A leucine on a β-strand, near a proline-bearing loop and a glutamate, marks the binding site on this HutD family protein from Acinetobacter.

Target sequence: MMKHLLASDYKKMRWKNGLGYTLELARSAGDDLAHFEWRISVADVSASGAFSNFLGMQRILSVLEGAGLCLNIEGIVHQLNKGQSICFSGERNVFAELLNGPIRDFNLIYNPNLWQAQHVRLAAKSAQTRHISADLIFLFNASTEPQVLQINGKSCLLLYYESILLDRQEAVESILTISGIFKNLCIIELRK

Starting minibinder: MITMREVYHAEEHEGYLLVFAKMKKDGKIQYVIEIVNKKTGKADVSLDTTDEEEFIRIMEEHKR

Folding the sequences together gives this model.
Amino acid sequence: MMKHLLASDYKKMRWKNGLGYTLELARSAGDDLAHFEWRISVADVSASGAFSNFLGMQRILSVLEGAGLCLNIEGIVHQLNKGQSICFSGERNVFAELLNGPIRDFNLIYNPNLWQAQHVRLAAKSAQTRHISADLIFLFNASTEPQVLQINGKSCLLLYYESILLDRQEAVESILTISGIFKNLCIIELRK
Amino acid sequence: MITMREVYHAEEHEGYLLVFAKMKKDGKIQYVIEIVNKKTGKADVSLDTTDEEEFIRIMEEHKR
């Protein structure tokens, strides 16, 4: 099953401190808003501060825009520049310090007991083909340039801030083929 | 929510992409011609119709 999401489809969630918002791009199905198996989001971070804890969860965080940030994860400092990602436990206390001005992050939070996760960001000067074997595949265009993608031979347009969620949990073929000139395409792969 | 955006034809131009696409939104099919600004990522719709034959005719006449 393939679902194309527009920027207007995303749920905007204001932070409790009122200093920013999180844009929820997609989340796992379920009846409970407080509990999810996985959640994909983007946030504009304009001030240094603590990250919320997510008991029993893993996080993959990357910087889409801005100079970057330093993450202090229980006393150990990790610098994260634009285009880099880091995986860490959502149970740890994390303080983020902005290196130079606001940043935009791309974030996956997931239950590692239920899902294996991989995040890649693709940018290439020529057409490439990727073969992906995953139960869920999420594609997000982080570039203002439109991307015309071939997905199992079908030509699809993915505009800035649009996404495609591919649910292949009941697919007959286990391999998805994606081709195109990738201009800043964020891919999340989830396997049970 | 859009469930599909299928490209029938796309042309690269200086600063924009011209796209002829079929869209399925809330179970309804629309055929659109979009002009996408490459710097802003914003799309303007220059044609929006439910008539597939008209859409294909316009597209083929454009392609020459």
């Amino acid at each position: 099953m393939m679902k194309h999401l527009l920027a207007s489809d995303y749920k905007k969630m204001r932070w409790k401190n009122g200093l920013g918002y999180t844009l929820e791009l997609a989340r796992s199905a379920g009846d409970d808003l407080a509990h999810f198996e996985w959640r994909i989001s983007v946030a504009d971070v304009s001030a240094s501060g603590a990250f919320s804890n997510f008991l029993g969860m893993q996080r993959i965080l990357s910087v889409l825009e801005g100079a970057g940030l330093c993450l202090n994860i229980e006393g150990i400092v990790h610098q994260l520049n634009k285009g880099q990602s880091i995986c860490f436990s959502g149970e740890r206390n994390v303080f983020a310090e902005l290196l130079n001005g606001p940043i935009r992050d791309f974030n996956l939070i997931y239950n590692p007991n239920l899902w294996q996760a991989q995040h890649v960001r693709l940018a290439a000067k020529s057409a490439q083909t990727r073969h992906i074997s995953a139960d869920l595949i999420f594609l997000f265009n982080a570039s203002t340039e439109p991307q015309v993608l071939q997905i199992n031979g079908k030509s699809c347009l993915l505009l800035y801030y649009e996404s495609i969620l591919l649910d292949r949990q009941e697919a007959v073929e286990s391999i998805l083929t994606i081709s195109g000139i990738f201009k800043n395409l964020c891919i999340i792969e989830l396997r049970k | 929510m859009i469930t599909m955006r299928e490209v029938y034809h796309a042309e690269e131009h200086e600063g924009y992409l011209l796209v002829f696409a079929k869209m399925k939104k809330d179970g309804k099919i629309q055929y659109v011609i979009e002009i996408v600004n490459k710097k802003t990522g914003k799309a303007d719709v220059s044609l929006d119709t439910t008539d597939e034959e008209e859409f294909i005719r316009i597209m083929e006449e454009h392609k020459r």

All structures and effects on binding are computed from modelled interfaces, not measured. Each design is built on and compared with the parent, the best binder so far. Replaced residues are always the binder's.

## Design 1

Arg5 goes to Asp, Glu6 to Lys and Leu17 to Lys. Arg5 packs against target Leu157 and Leu159 and forms a salt bridge with Glu162, while Glu6 touches target Lys154 and Leu17 target Pro146. The predicted effect is negative. The binder shifts pose and no new residue holds a contact, possibly reflecting charge repulsion and lost hydrophobic packing.

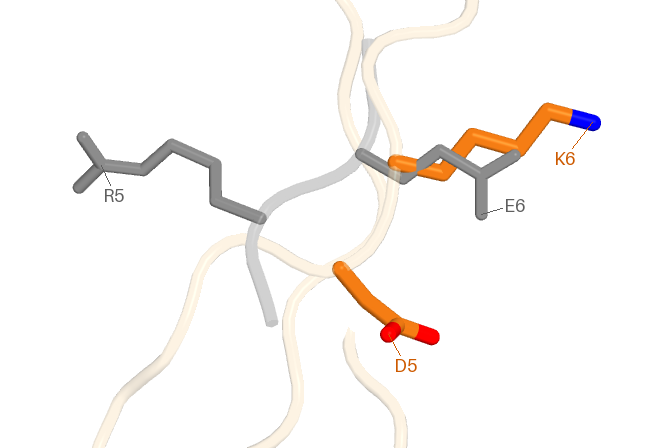
Arg5 to Asp and Glu6 to Lys, with old side chains gray and new ones orange; target residues, blue in other close-ups, are too distant to draw. In every panel, a dashed line is a polar contact in that particular model; the text follows the consensus of the predictions, so the two can differ.

## Design 2

Arg5 becomes Gly, Val7 Ala and Glu12 Asn. Val7 hydrogen-bonds to the backbone of target Ser155 and packs along Ser155 to Leu157; Glu12 has no regular partner. Together they have a negative predicted effect. No reliable pose emerges, plausibly because two interface side chains are cut back.

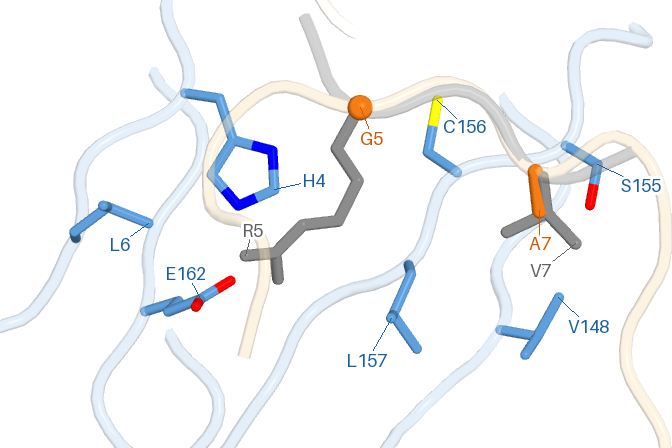
Arg5 to Gly and Val7 to Ala, overlaid on the parent's pose near target Ser155, Leu157 and Glu162.

## Design 3

Met1, which grazes target Lys3 and Asp9, changes to Ser, and Gly41, which grazes target Thr144 and Tyr160, to Ala. The predicted effect is strongly negative. The binder's placement becomes uncertain, and either replacement could be responsible.

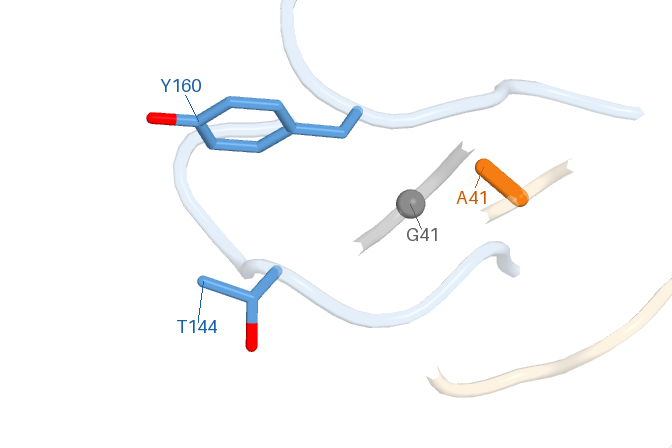
Gly41 to Ala beside target Thr144 and Tyr160.

## Design 4

Gly41, on the binder's fourth strand near target Thr144 and Tyr160, goes to Tyr. This has a large negative predicted effect. No dependable pose is found, suggesting that the position lacks room for a side chain or needs glycine's backbone freedom.

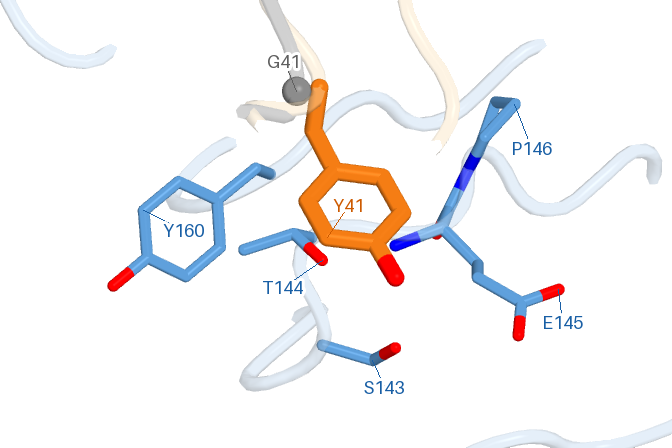
Gly41 to Tyr, overlaid on the parent's pose near target Thr144, Pro146 and Tyr160.

## Design 5

Glu34, on the third strand and in faint contact with target Leu157, becomes Met. The predicted effect is strongly positive, making this the parent. Met34 lightly touches both Leu157 and Leu159 of the target. With so little added contact, the gain probably comes from removing a charge beside hydrophobic side chains.

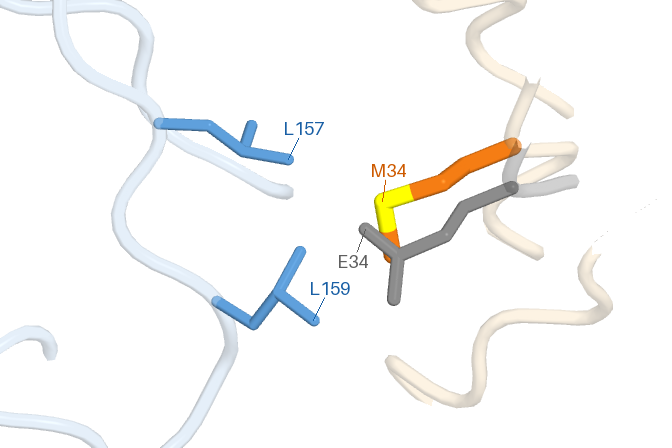
Glu34 to Met beside target Leu157 and Leu159.

## Design 6

Ile2 changes to Leu, Ala10 to Tyr and Glu12 to Leu. Only Ile2 has a steady partner, target Leu6. The result is a sharply negative predicted effect. The pose is unresolved, and the contacts do not identify the cause.

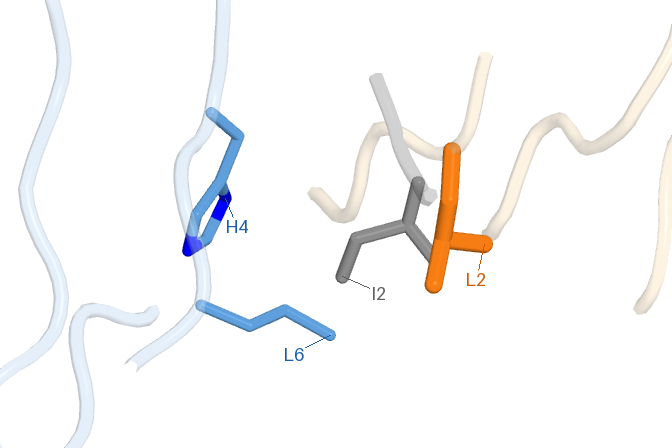
Ile2 to Leu, overlaid on the parent's pose near target His4 and Leu6.

## Design 7

Glu6, against target Lys154, goes to Asp, and Val36, against target Pro146 and Leu159, to Leu. The predicted effect is strongly negative, with no trustworthy pose. Asp may be too short or Leu too bulky for the original packing.

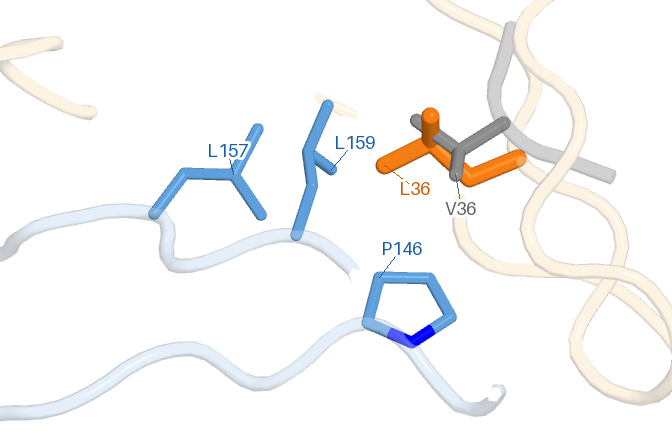
Val36 to Leu among target Pro146, Leu157 and Leu159.

## Design 8

Glu6 becomes Lys, Lys38 Asp and Thr40 Ser. Glu6 meets target Lys154, the Lys38 backbone hydrogen-bonds to target Thr144, and Thr40 brushes Thr144 and Tyr160. A large negative effect is predicted. The binder finds no settled position; like charges at binder Lys6 and target Lys154 are one possible cause.

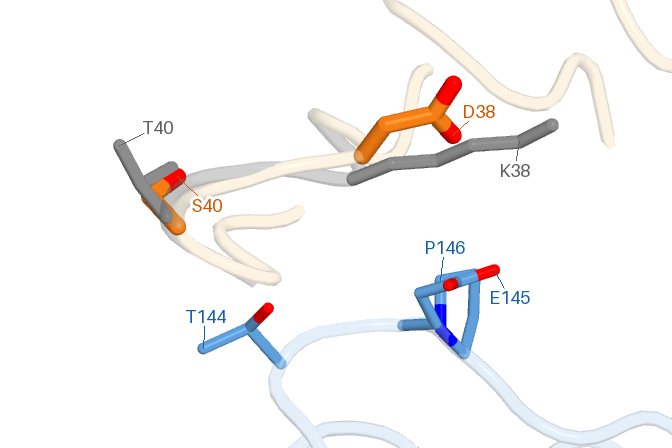
Lys38 to Asp and Thr40 to Ser, overlaid on the parent's pose near target Thr144, Glu145 and Pro146.

## Design 9

Leu17, which rests on target Pro146 from the second strand, changes to Phe. The predicted effect is strongly negative. Phe17 still touches the proline, so lost contact is no explanation, though a rigid ring may fit less well.

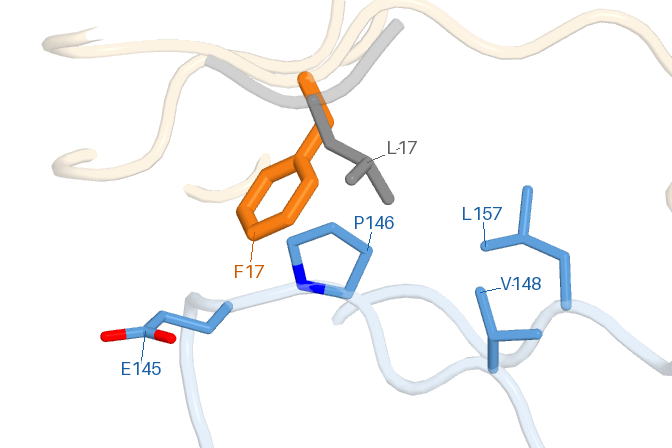
Leu17 to Phe near target Pro146, Val148 and Leu157.

## Design 10

Thr3 goes to Val and Val32 to Gln. Thr3 shares a backbone hydrogen bond with target His4, while Val32 has no lasting target contact. The pair has a positive predicted effect and joins Met34 in the parent. Val3 keeps the bond and Gln32 gains no partner, leaving the improvement unexplained.

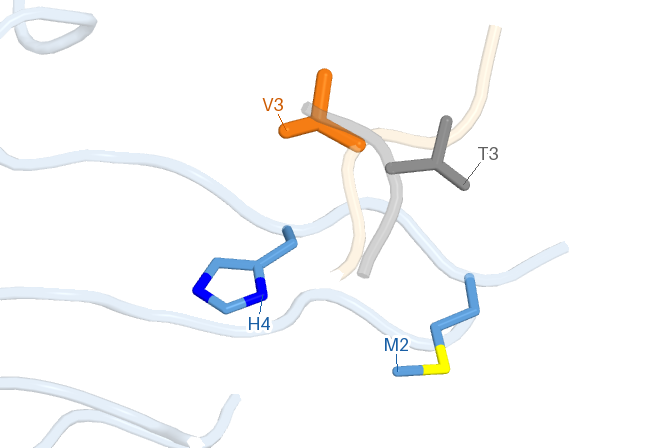
Thr3 to Val beside target Met2 and His4.

## Design 11

Ala43, on the fourth strand and just reaching target Leu159, becomes Leu. The predicted effect is strongly negative. Leu43 still only skims Leu159. New contacts form with target Met2, His4 and Leu157, but binder Glu6 leaves target Lys154 and binder Lys38 loses its bond to target Thr144, as if the added bulk tilts the binder.

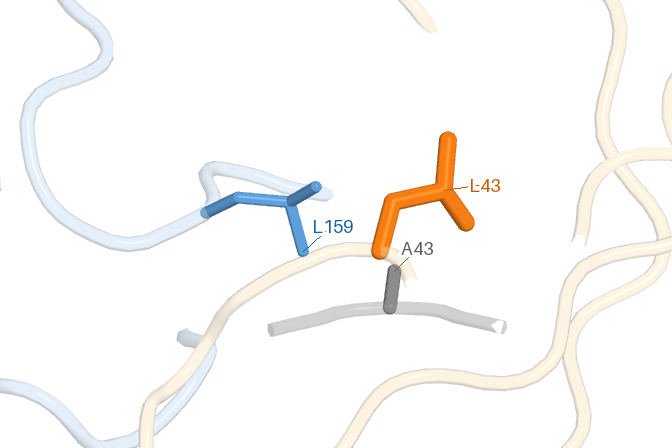
Ala43 to Leu beside target Leu159.

## Design 12

Val3 changes to Ile, Glu12 to Leu and Gly41 to Leu. Val3 bonds to the backbone of target His4, Glu12 lacks a partner, and Gly41 borders target Thr144 and Tyr160. Their predicted effect is strongly negative, and the pose becomes unreliable. Leu41 is a suspect, given design 4, but is not isolated.

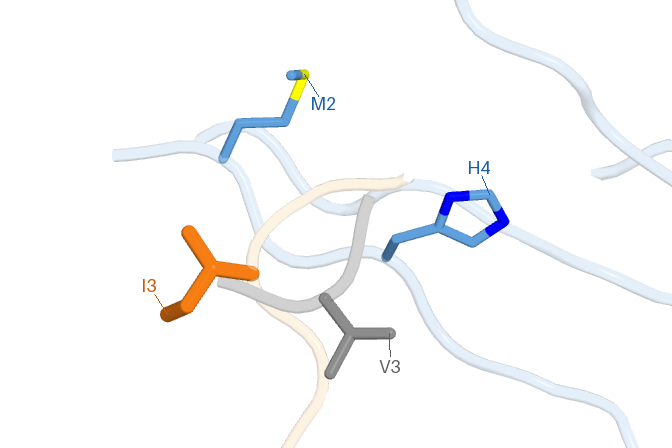
Val3 to Ile near target Met2 and His4.

## Design 13

Val7, on the first strand and lying along target Ser155 to Leu157, goes to Gln. Here the predicted effect is negative. Gln7 touches target Val148 and Leu157 but loses the backbone bond to Ser155, and binder Arg5, Glu6 and Val19 also shed contacts. Compact, β-branched valine probably suits this strand pairing better.

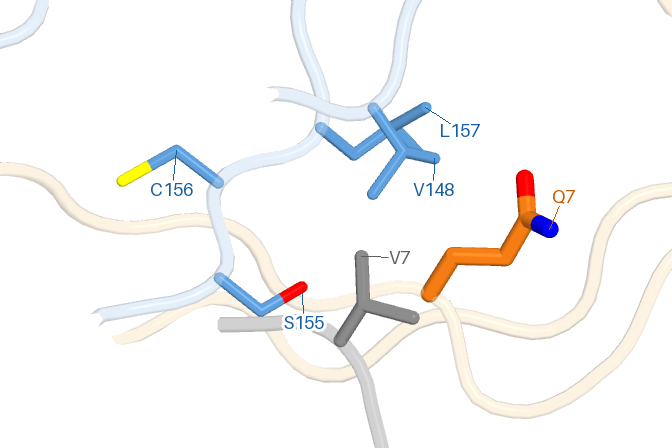
Val7 to Gln near target Val148, Ser155, Cys156 and Leu157.

## Design 14

His9 becomes Tyr and Ile58, in the helix, becomes Val; neither steadily contacts the target. The predicted effect is about neutral, and the parent stands. The new residues also stay off the interface, which likely explains the indifference.

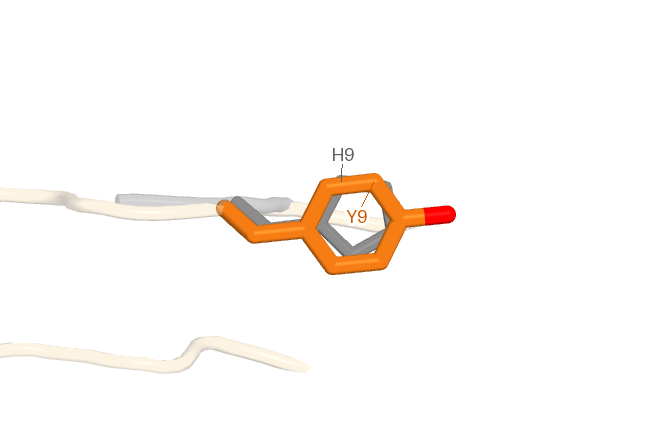
His9 to Tyr, with no target residue close enough to draw.

## Design 15

Arg5 changes to Val. In this parent, the arginine packs against target His4, Leu157 and Leu159, bonds to the Leu157 backbone and pairs with Glu162. The predicted effect is strongly negative. Val5 retains only the His4 and Leu157 packing, presumably lacking the reach and charge for the rest.

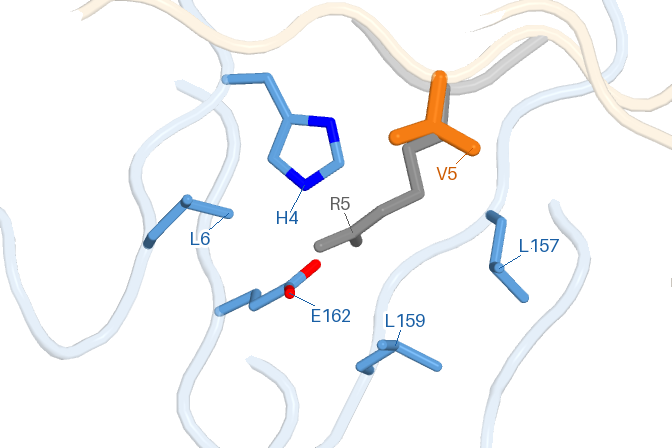
Arg5 to Val near target His4, Leu157, Leu159 and Glu162.

## Design 16

Thr40, brushing target Thr144 and Tyr160, goes to Val, and Ala43, brushing target Leu159, to Gly. A negative effect is predicted. Val40 keeps its light contacts, but Gly43 has none and binder Arg5 leaves target His4. Glycine may loosen the strand, although Val40 could also contribute.

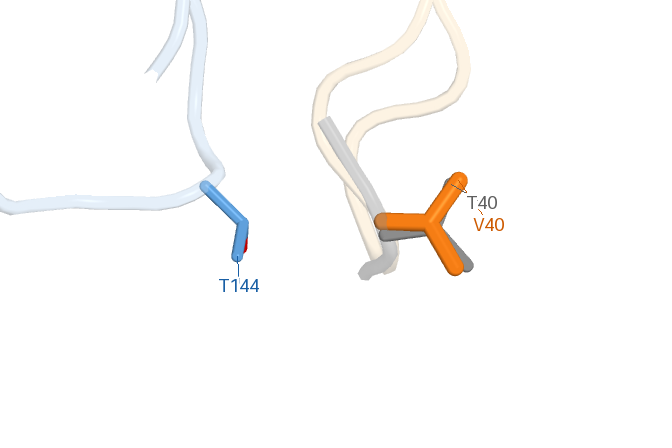
Thr40 to Val beside target Thr144.

## Design 17

Arg5, the salt-bridge partner of target Glu162, becomes His. This carries a large negative predicted effect. His5 touches target His4 and Leu157 but loses the salt bridge, backbone bond and Leu159 packing. Binder Val7 gains target Val148 while binder Glu6 loses target Lys154. A shorter, mostly neutral side chain seems a poor substitute for arginine.

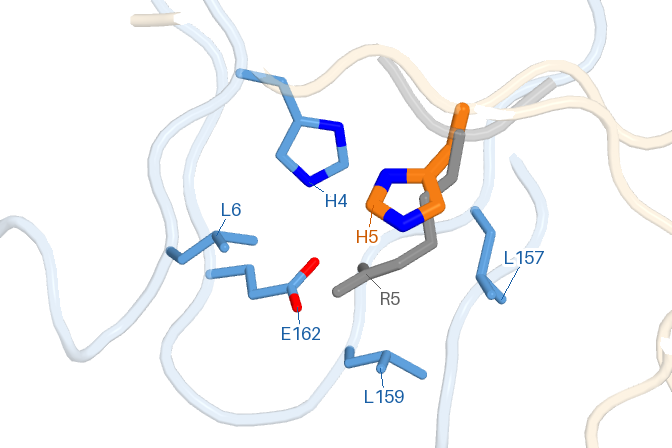
Arg5 to His near target His4, Leu157, Leu159 and Glu162.

## Design 18

Ala21 changes to Val and Met23 to Phe, both on the second strand, and Arg64 to Lys. None of the old residues has a steady target contact. The predicted effect is positive, and all three are kept. Val21 now packs against target Leu157, and binder Ile2 gains packing and a backbone bond with target His4. Phe23 and Lys64 have no regular partners, so Val21 is a plausible but unproven source of the gain.

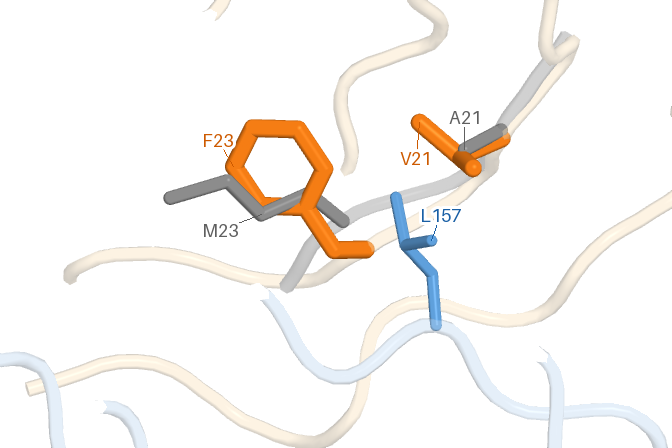
Ala21 to Val and Met23 to Phe, with target Leu157.

## What the target wants

Design 18 is the best overall, with a confidently modelled interface and a strongly positive predicted effect relative to the start. It carries Val3, Val21, Phe23, Gln32, Met34 and Lys64.

Final sequence: MIVMREVYHAEEHEGYLLVFVKFKKDGKIQYQIMIVNKKTGKADVSLDTTDEEEFIRIMEEHKK

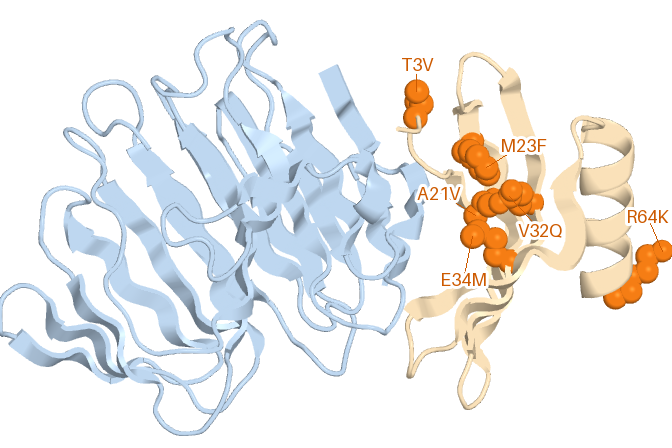
The final complex, with the target pale blue, the binder pale orange and side chains that differ from the start as orange spheres.

The predictions favor modest hydrophobic side chains around target Pro146, Leu157 and Leu159: binder Val7, Leu17, Val19, Val21 and Val36, with Met instead of Glu at 34. They favor Arg at binder position 5, whose long chain covers the leucines while its charge meets target Glu162. Backbone hydrogen bonds join binder Ile2, Arg5 and Val7 to target His4, Leu157 and Ser155, respectively, and binder Lys38 and Lys39 to target Thr144. Binder Glu6 also seems worth keeping against target Lys154, though it is never replaced alone.

The computed results argue against shortening or neutralizing binder Arg5, placing a long polar side chain at position 7, and adding bulk at Leu17, Gly41 or Ala43.